# Mutating a nanobody against Pseudomonas ribosomal protein L7/L12

The target, ribosomal protein L7/L12 from Pseudomonas (possibly a single domain of it): MHSDNPNYASENNLYAVWLDSVGPDLIAVIAAVRELTGLPFGDAKALVESAPVAIATEISKDTADWAKARLEQARAQASVRPS

The starting binder, a nanobody (VHH): EVQLVESGGGLVQPGGSLRLSCAASGRTFDRFLMAWYRQAPGKGRELVAGIPFLGGANYADSVKGRFTISRDNAKNTLYLQMNSLRPEDTAVYYCAALTVSDGDEIEYLAEDVDYWGQGTLVTVSS

Modelled complex:
Amino acid sequence: MHSDNPNYASENNLYAVWLDSVGPDLIAVIAAVRELTGLPFGDAKALVESAPVAIATEISKDTADWAKARLEQARAQASVRPS
Amino acid sequence: EVQLVESGGGLVQPGGSLRLSCAASGRTFDRFLMAWYRQAPGKGRELVAGIPFLGGANYADSVKGRFTISRDNAKNTLYLQMNSLRPEDTAVYYCAALTVSDGDEIEYLAEDVDYWGQGTLVTVSS
């Protein structure tokens, strides 16, 4: 079932954004993940430290691209993948 | 700098529906948790619903199952679909943008809001 959030539109929900590696600045990546997901600090830290990990799945390509760019601003390696 | 402009308020009978919209301008929409708050006369502003850029919505208990928050990140627009309206839903509804706090929990506290819209009045009355 698709959510009411338009970022999860049905026909375009074929993508995921992955954190492939954290890079040199763990705190910056945690902050980026918190901004993107709204997760509490501890949950965001645990997620980031699980890399390589999907940050979100079943999202539009445009949303995945924005999230990838934000993670790369934090000097992480990120990718957009088929979901 | 973010500017938020609400629309869609009005007078509706109990059991009716309204859809509120909030147009956000500025380049940092993707950096904010977005939320709707409401303020009844003589009361403080209280959270109605909040939504991050990615992930699920958060709702006040009093509106769960009746209201739906959504955001269209491509259009920089926040929505609140309000169904099964009751007289106690009468309030000025405010669009809000919040940055993620340094604390462990995201609480959507009104005092942590970075930007407020001007508000749109919703009146639910016979």

The site centers on a target helix bearing Arg34, Glu35, Leu36 and Thr37, which runs into a loop from Gly38 to Pro40 and then on to Phe41. Another helix presents Thr63 and Trp66 nearby. Numbering is sequential along each chain and follows no antibody scheme.

The nanobody meets this surface with its binding loops, the CDRs. At the start, CDR1 touches target Trp66, CDR2 covers the area around Leu36, and CDR3 lies along the stretch from Arg34 to Phe41.

Each round makes one mutation in the baseline, the best design so far. All structures and outcomes here come from a structure prediction model, so real binding may differ.

## Round 1: F32R

What happens when the aromatic Phe32 in CDR1 becomes a charged arginine?

Prediction: The design ranks about level with the baseline, and Phe32 stays. Neither side chain makes lasting contact with the target in this pose, which may be why such a big chemical change matters so little.

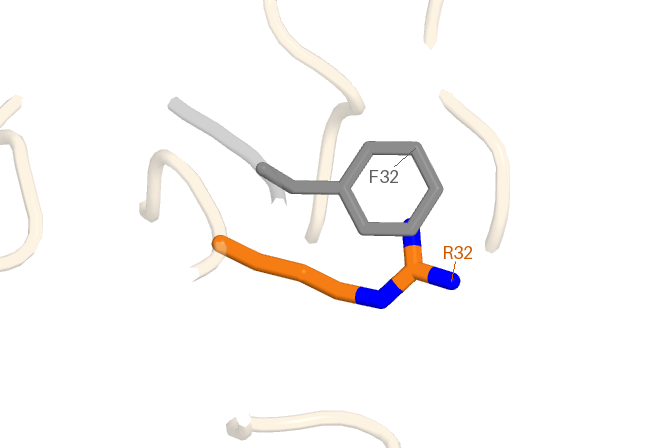
F32R, with the old side chain in gray and the new in orange; target residues, blue in these close-ups, are too distant to appear here. In every panel, a dashed line is a polar contact in that particular model; the discussion ignores those that don't recur across predictions.

## Round 2: G103E

How does the design fare with glutamate in place of Gly103 in CDR3?

Prediction: Its rank is essentially unchanged, so the glycine remains. Both residues form a backbone hydrogen bond with target Arg34. The pose moves and binder Arg31 comes to rest against target Arg70, without any evident benefit.

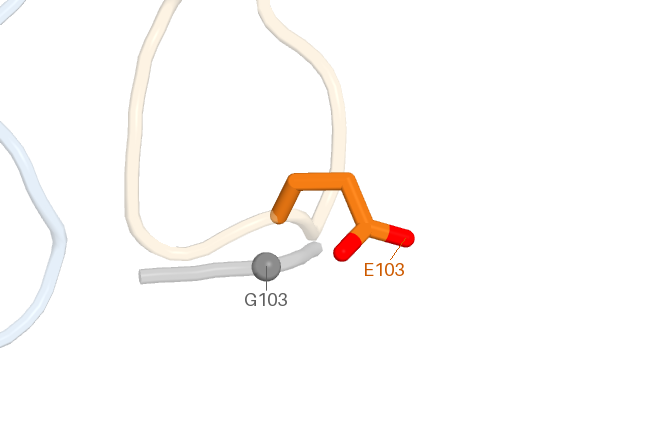
G103E, with no target residue near enough to draw.

## Round 3: R31G

What does cutting Arg31 in CDR1 back to glycine do?

Prediction: The mutant ranks higher and becomes the baseline. The arginine only grazes target Glu35 and Gln73, and the glycine is similarly marginal against Glu35 and Trp66. Over in CDR2, however, Leu54 gains a hydrophobic contact with target Ile59. Removing a long, little-used side chain may let the loops settle more comfortably.

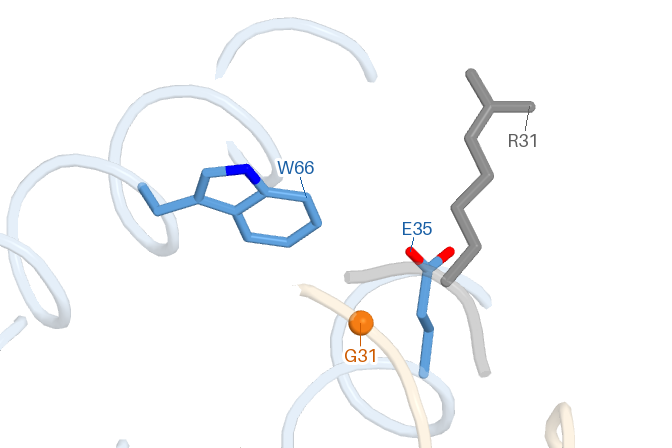
R31G beside target Glu35 and Trp66.

## Round 4: P52G

What follows from exchanging Pro52 in CDR2 for glycine?

Prediction: This version ranks lower, and Pro52 is kept. The proline sits against target Thr37 and shares a backbone hydrogen bond with Tyr8, whereas glycine merely brushes the stretch from Glu35 to Gly38.

As the pose changes, binder Phe53 gains a main-chain hydrogen bond with target Leu36. But binder Leu54 leaves target Ile59, framework Ser70 leaves target Asn7, and binder Gly103 loses its bond to target Arg34. Proline restricts the backbone while glycine frees it, so the ring probably holds CDR2 in a useful shape.

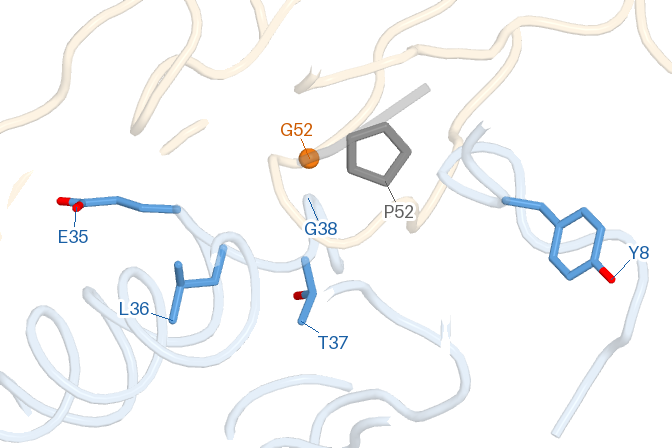
P52G with target Tyr8 and Glu35 through Gly38.

## Round 5: D104Y

Does it matter if Asp104 in CDR3 becomes tyrosine?

Prediction: The ranking hardly moves, and the baseline stands. Either residue hydrogen-bonds to target Phe41, main chain to main chain. Tyrosine also leans against Phe41, but the extra contact brings no clear gain, suggesting that the backbone does the useful work here.

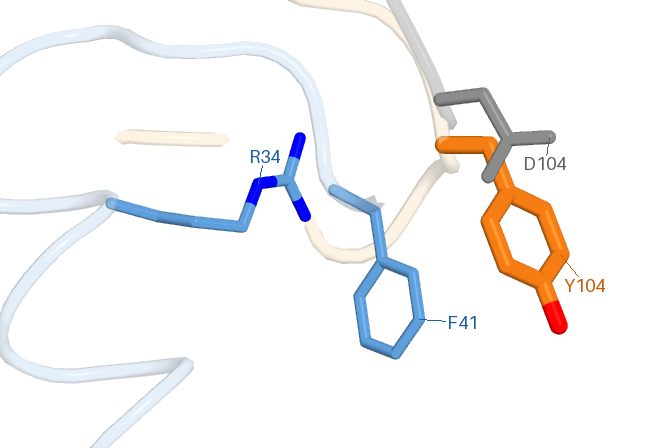
D104Y near target Arg34 and Phe41.

## Round 6: F53I

How does isoleucine compare with Phe53 in CDR2?

Prediction: It ranks lower, so the phenylalanine stays. The ring lies against target Leu36, Thr63 and Trp66. Isoleucine still reaches Leu36 and Trp66 but misses Thr63, and binder Ser70 parts from target Asn7. Being hydrophobic seems insufficient here: a shorter, branched side chain cannot cover the patch as a broad ring does.

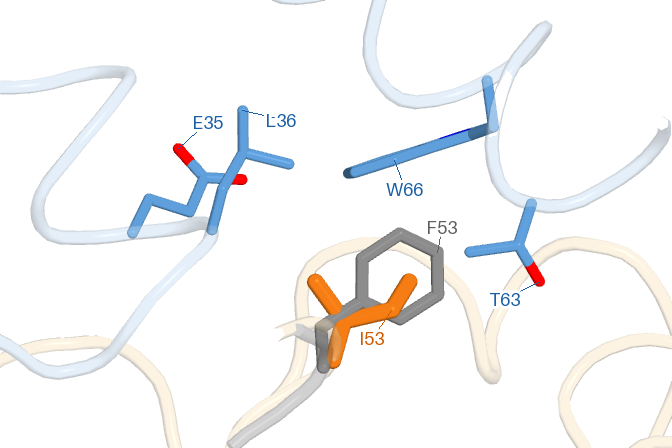
F53I among target Glu35, Leu36, Thr63 and Trp66.

## Round 7: I51R

What if Ile51 in CDR2 is changed to arginine?

Prediction: The result is a lower rank, and the mutation is dropped. Isoleucine nestles against target Asn7 and Tyr8, while arginine finds no stable partner on the target. Binder Ser70 trades target Asn7 for Pro6, and binder Leu54 loses target Ile59. A long, charged side chain may unsettle CDR2 where a compact hydrophobic one supports it.

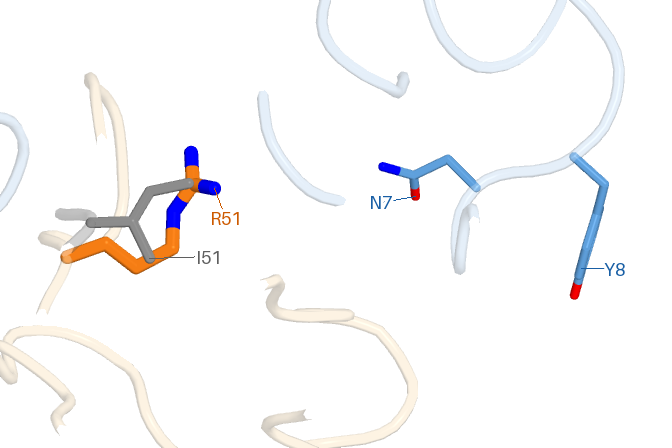
I51R next to target Asn7 and Tyr8.

## Round 8: G103S

What does serine do in place of Gly103 in CDR3?

Prediction: The two designs rank about the same, leaving the baseline as it is. The backbone hydrogen bond with target Arg34 persists, just as it does with glutamate. That interaction appears indifferent to the side chains tried.

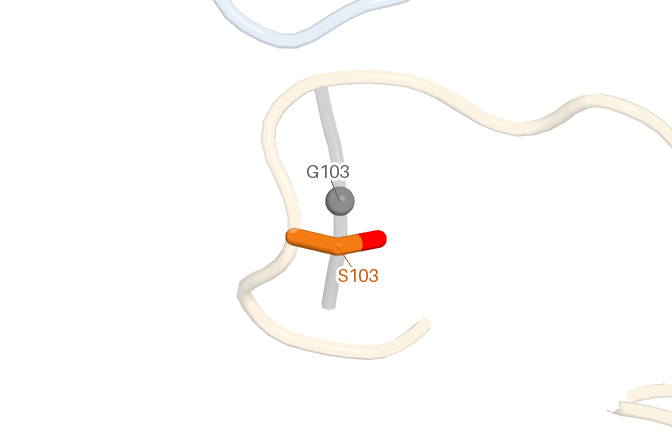
G103S, with no target residue in drawing range.

## Round 9: P52L

How does the design respond to leucine at Pro52 in CDR2?

Prediction: It ranks far lower, and the proline is retained. Where proline engages target Tyr8 and Thr37, the leucine mutant cannot be placed reliably on the target at all, so there are no new contacts to interpret. Taken with the glycine result, this suggests that the position needs proline's constrained shape, and leucine's bulk may add crowding.

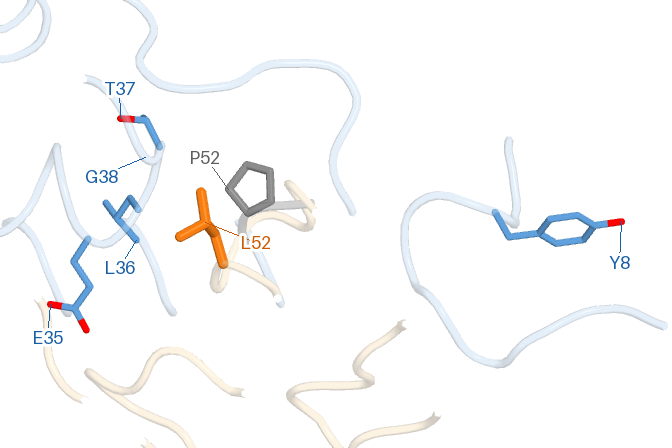
P52L shown with target Tyr8 and Glu35 through Gly38.

## Round 10: I106L

What comes of swapping Ile106 in CDR3 for its isomer, leucine?

Prediction: The swap ranks lower and is set aside. Both side chains rest on target Gly38, but the nanobody repositions and its Ser70 loses touch with target Asn7. Isoleucine branches closer to the backbone, which could matter for loop shape, though the local contacts do not explain the drop.

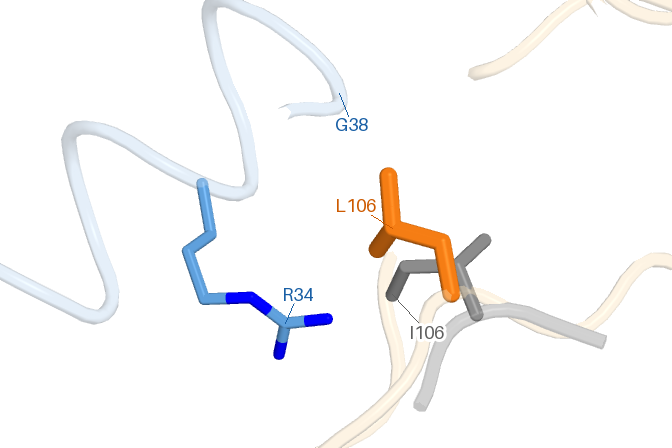
I106L near target Arg34 and Gly38, with the old binder overlaid on the new pose.

## Round 11: Y59T

What is the effect of replacing Tyr59 in CDR2 with threonine?

Prediction: The rank holds roughly steady, and Tyr59 stays. Tyrosine hydrogen-bonds to target Asn7, while the shorter threonine has no consistent target contact. That bond seems dispensable, perhaps because water can satisfy the same polar groups.

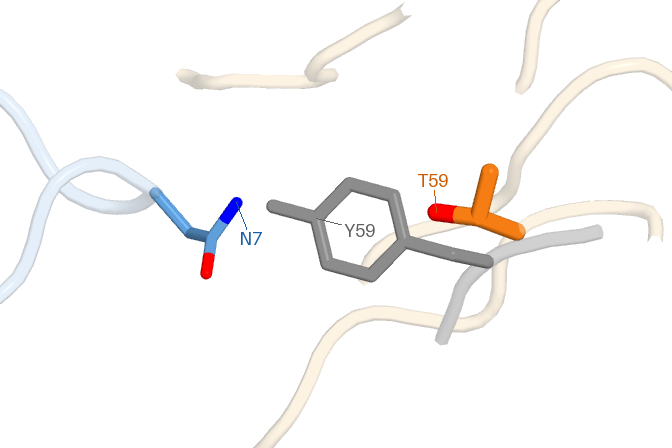
Y59T beside target Asn7.

## Round 12: F29S

What happens when Phe29 in CDR1 gives way to a small, polar serine?

Prediction: The design ranks higher, and F29S joins R31G in the baseline. Neither residue holds a contact with the target in this comparison, but the pose rearranges. Binder Phe32 now lies against target Leu36 and Arg70, and binder Phe53 forms a main-chain hydrogen bond with target Glu35. Removing the ring may let CDR1 reshape and bring Phe32 into play.

In exchange, binder Leu54 gives up target Ala56, and binder Ser70 gives up target Asn7. The latter contact also disappears in several lower-ranked mutants, so its loss alone is a poor guide to the outcome.

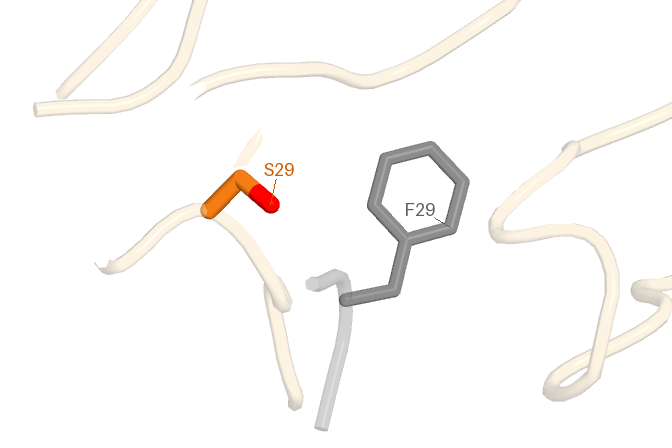
F29S, with the old binder overlaid on the new pose and no target residue close enough to show.

## Round 13: G56S

Does serine at Gly56 in CDR2 make a difference?

Prediction: There is no appreciable change in rank, so the glycine is kept. Neither residue engages the target consistently, and the loop appears to have room for a small side chain.

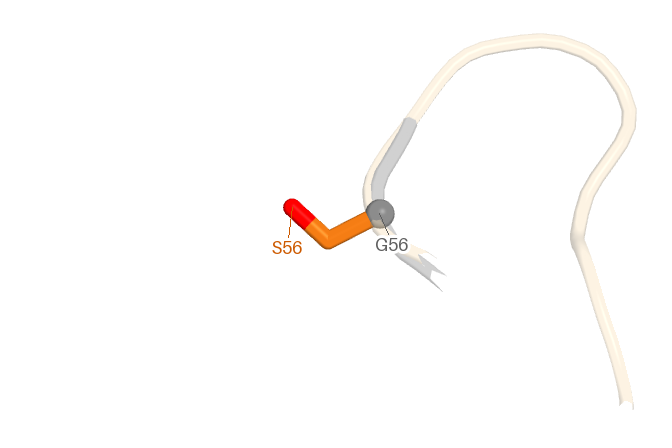
G56S, with the target too far away to be drawn.

## Round 14: S101G

How does trimming Ser101 in CDR3 to glycine play out?

Prediction: S101G ranks higher and is carried forward with R31G and F29S. Serine has a backbone hydrogen bond with target Arg34, while glycine only skims that residue, so the contacts do not account for the gain. One possibility is that glycine allows a less strained turn in CDR3.

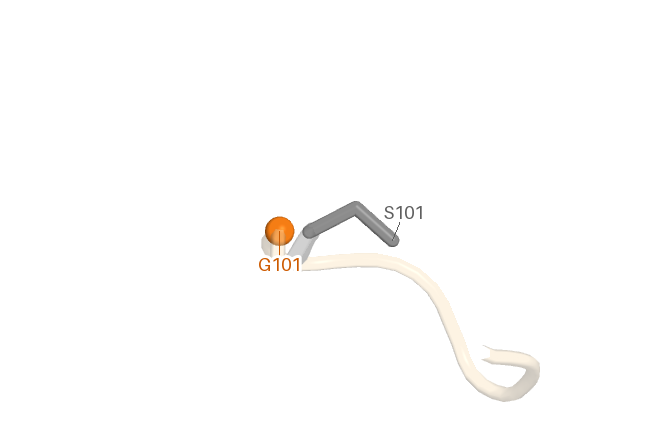
S101G, with no target residue close enough to include.

## Round 15: F53R

What does arginine do in place of Phe53 in CDR2?

Prediction: The mutant ranks far lower, and the baseline keeps its phenylalanine. By now the ring spans target Leu36, Thr63, Trp66 and Ala67, while its main chain bonds to that of Glu35. Of these, arginine retains only Trp66, adding a backbone hydrogen bond with target Asn7.

Binder Phe32 also loses its hold on target Leu36, Trp66 and Arg70. A new backbone hydrogen bond between binder Ser29 and target Trp66 does not compensate, nor does binder Leu54 settling onto target Leu36. As with isoleucine, the ring's coverage is lost, and a charge on this largely nonpolar patch probably adds to the cost.

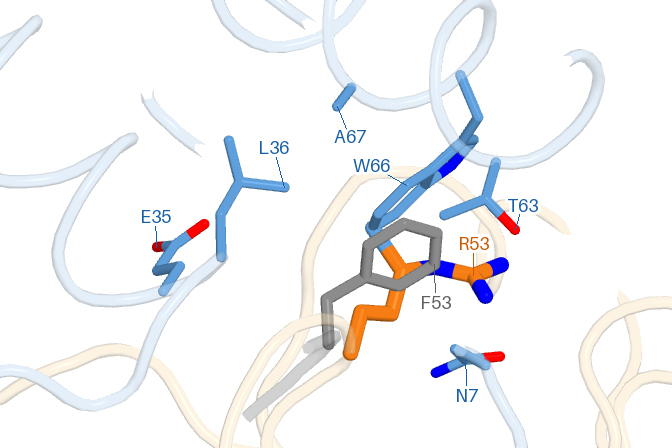
F53R with target Asn7, Glu35, Leu36, Thr63, Trp66 and Ala67.

## Round 16: S29R

What if Ser29 in CDR1 becomes arginine?

Prediction: It ranks on a par with the baseline, so Ser29 remains. Serine touches target Gln73 in the current pose, and arginine does likewise. Since a large residue is tolerated, the gain in round 12 more likely reflects losing a hydrophobic ring than simply making the side chain smaller.

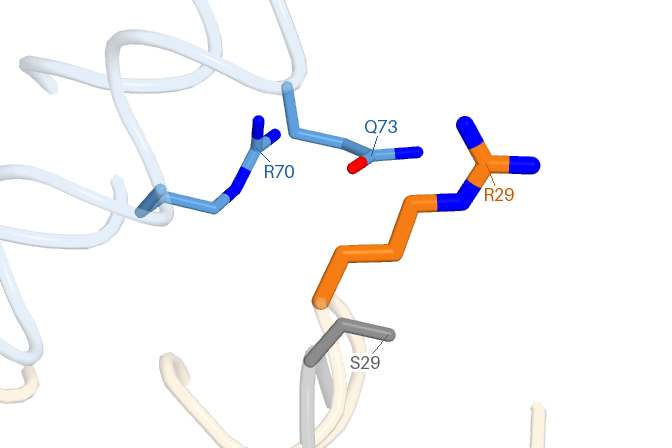
S29R near target Arg70 and Gln73.

## The final design: F29S, R31G and S101G

The best design overall: EVQLVESGGGLVQPGGSLRLSCAASGRTSDGFLMAWYRQAPGKGRELVAGIPFLGGANYADSVKGRFTISRDNAKNTLYLQMNSLRPEDTAVYYCAALTVGDGDEIEYLAEDVDYWGQGTLVTVSS

It ranks far higher than the starting nanobody, and its interface is predicted with moderate confidence. Each retained mutation shrinks or removes a side chain, and the expected benefit seems to come mostly from how other residues then meet the target.

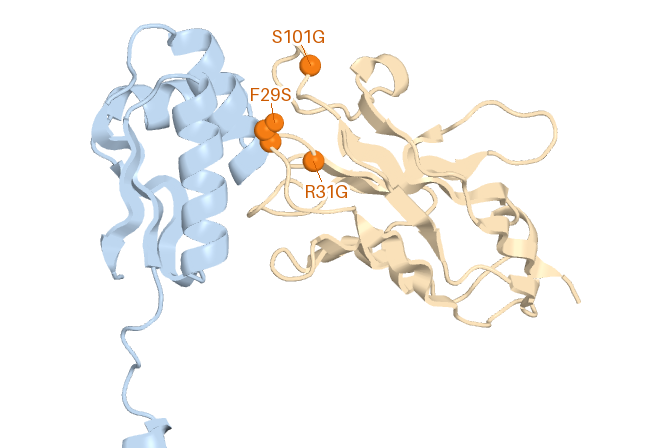
The whole final complex, with the target in pale blue, the binder in pale orange and the side chains that differ from the start as orange spheres.

## What this target wants from a binder

The predictions favor aromatic coverage of the patch around target Leu36 and Trp66. Binder Phe53 is central, with Phe32 alongside it reaching to target Arg70. Binder Leu54 adds nonpolar contact with target Ile59 and Thr63, and the CDR2 main chain hydrogen-bonds to target Glu35 and Leu36. A rigid Pro52 and a hydrophobic Ile51 are preferred over the replacements tried. In the final model, binder Arg27 also forms a salt bridge with target Asp62 and joins framework Asn76 against target Trp66, though no round tests either position.

Along target Arg34 to Phe41, the modelled interface uses backbone hydrogen bonds at binder positions 103 and 104, where the side chains tried make little difference. Binder Val100, Glu105 and Ile106 supply packing, with isoleucine favored over leucine at 106.

Elsewhere on the binder, the predictions favor glycine at 31 and 101 and a polar residue at 29. They argue against replacing Pro52, putting arginine at 51 or 53, or trading the Phe53 ring for a smaller, branched side chain.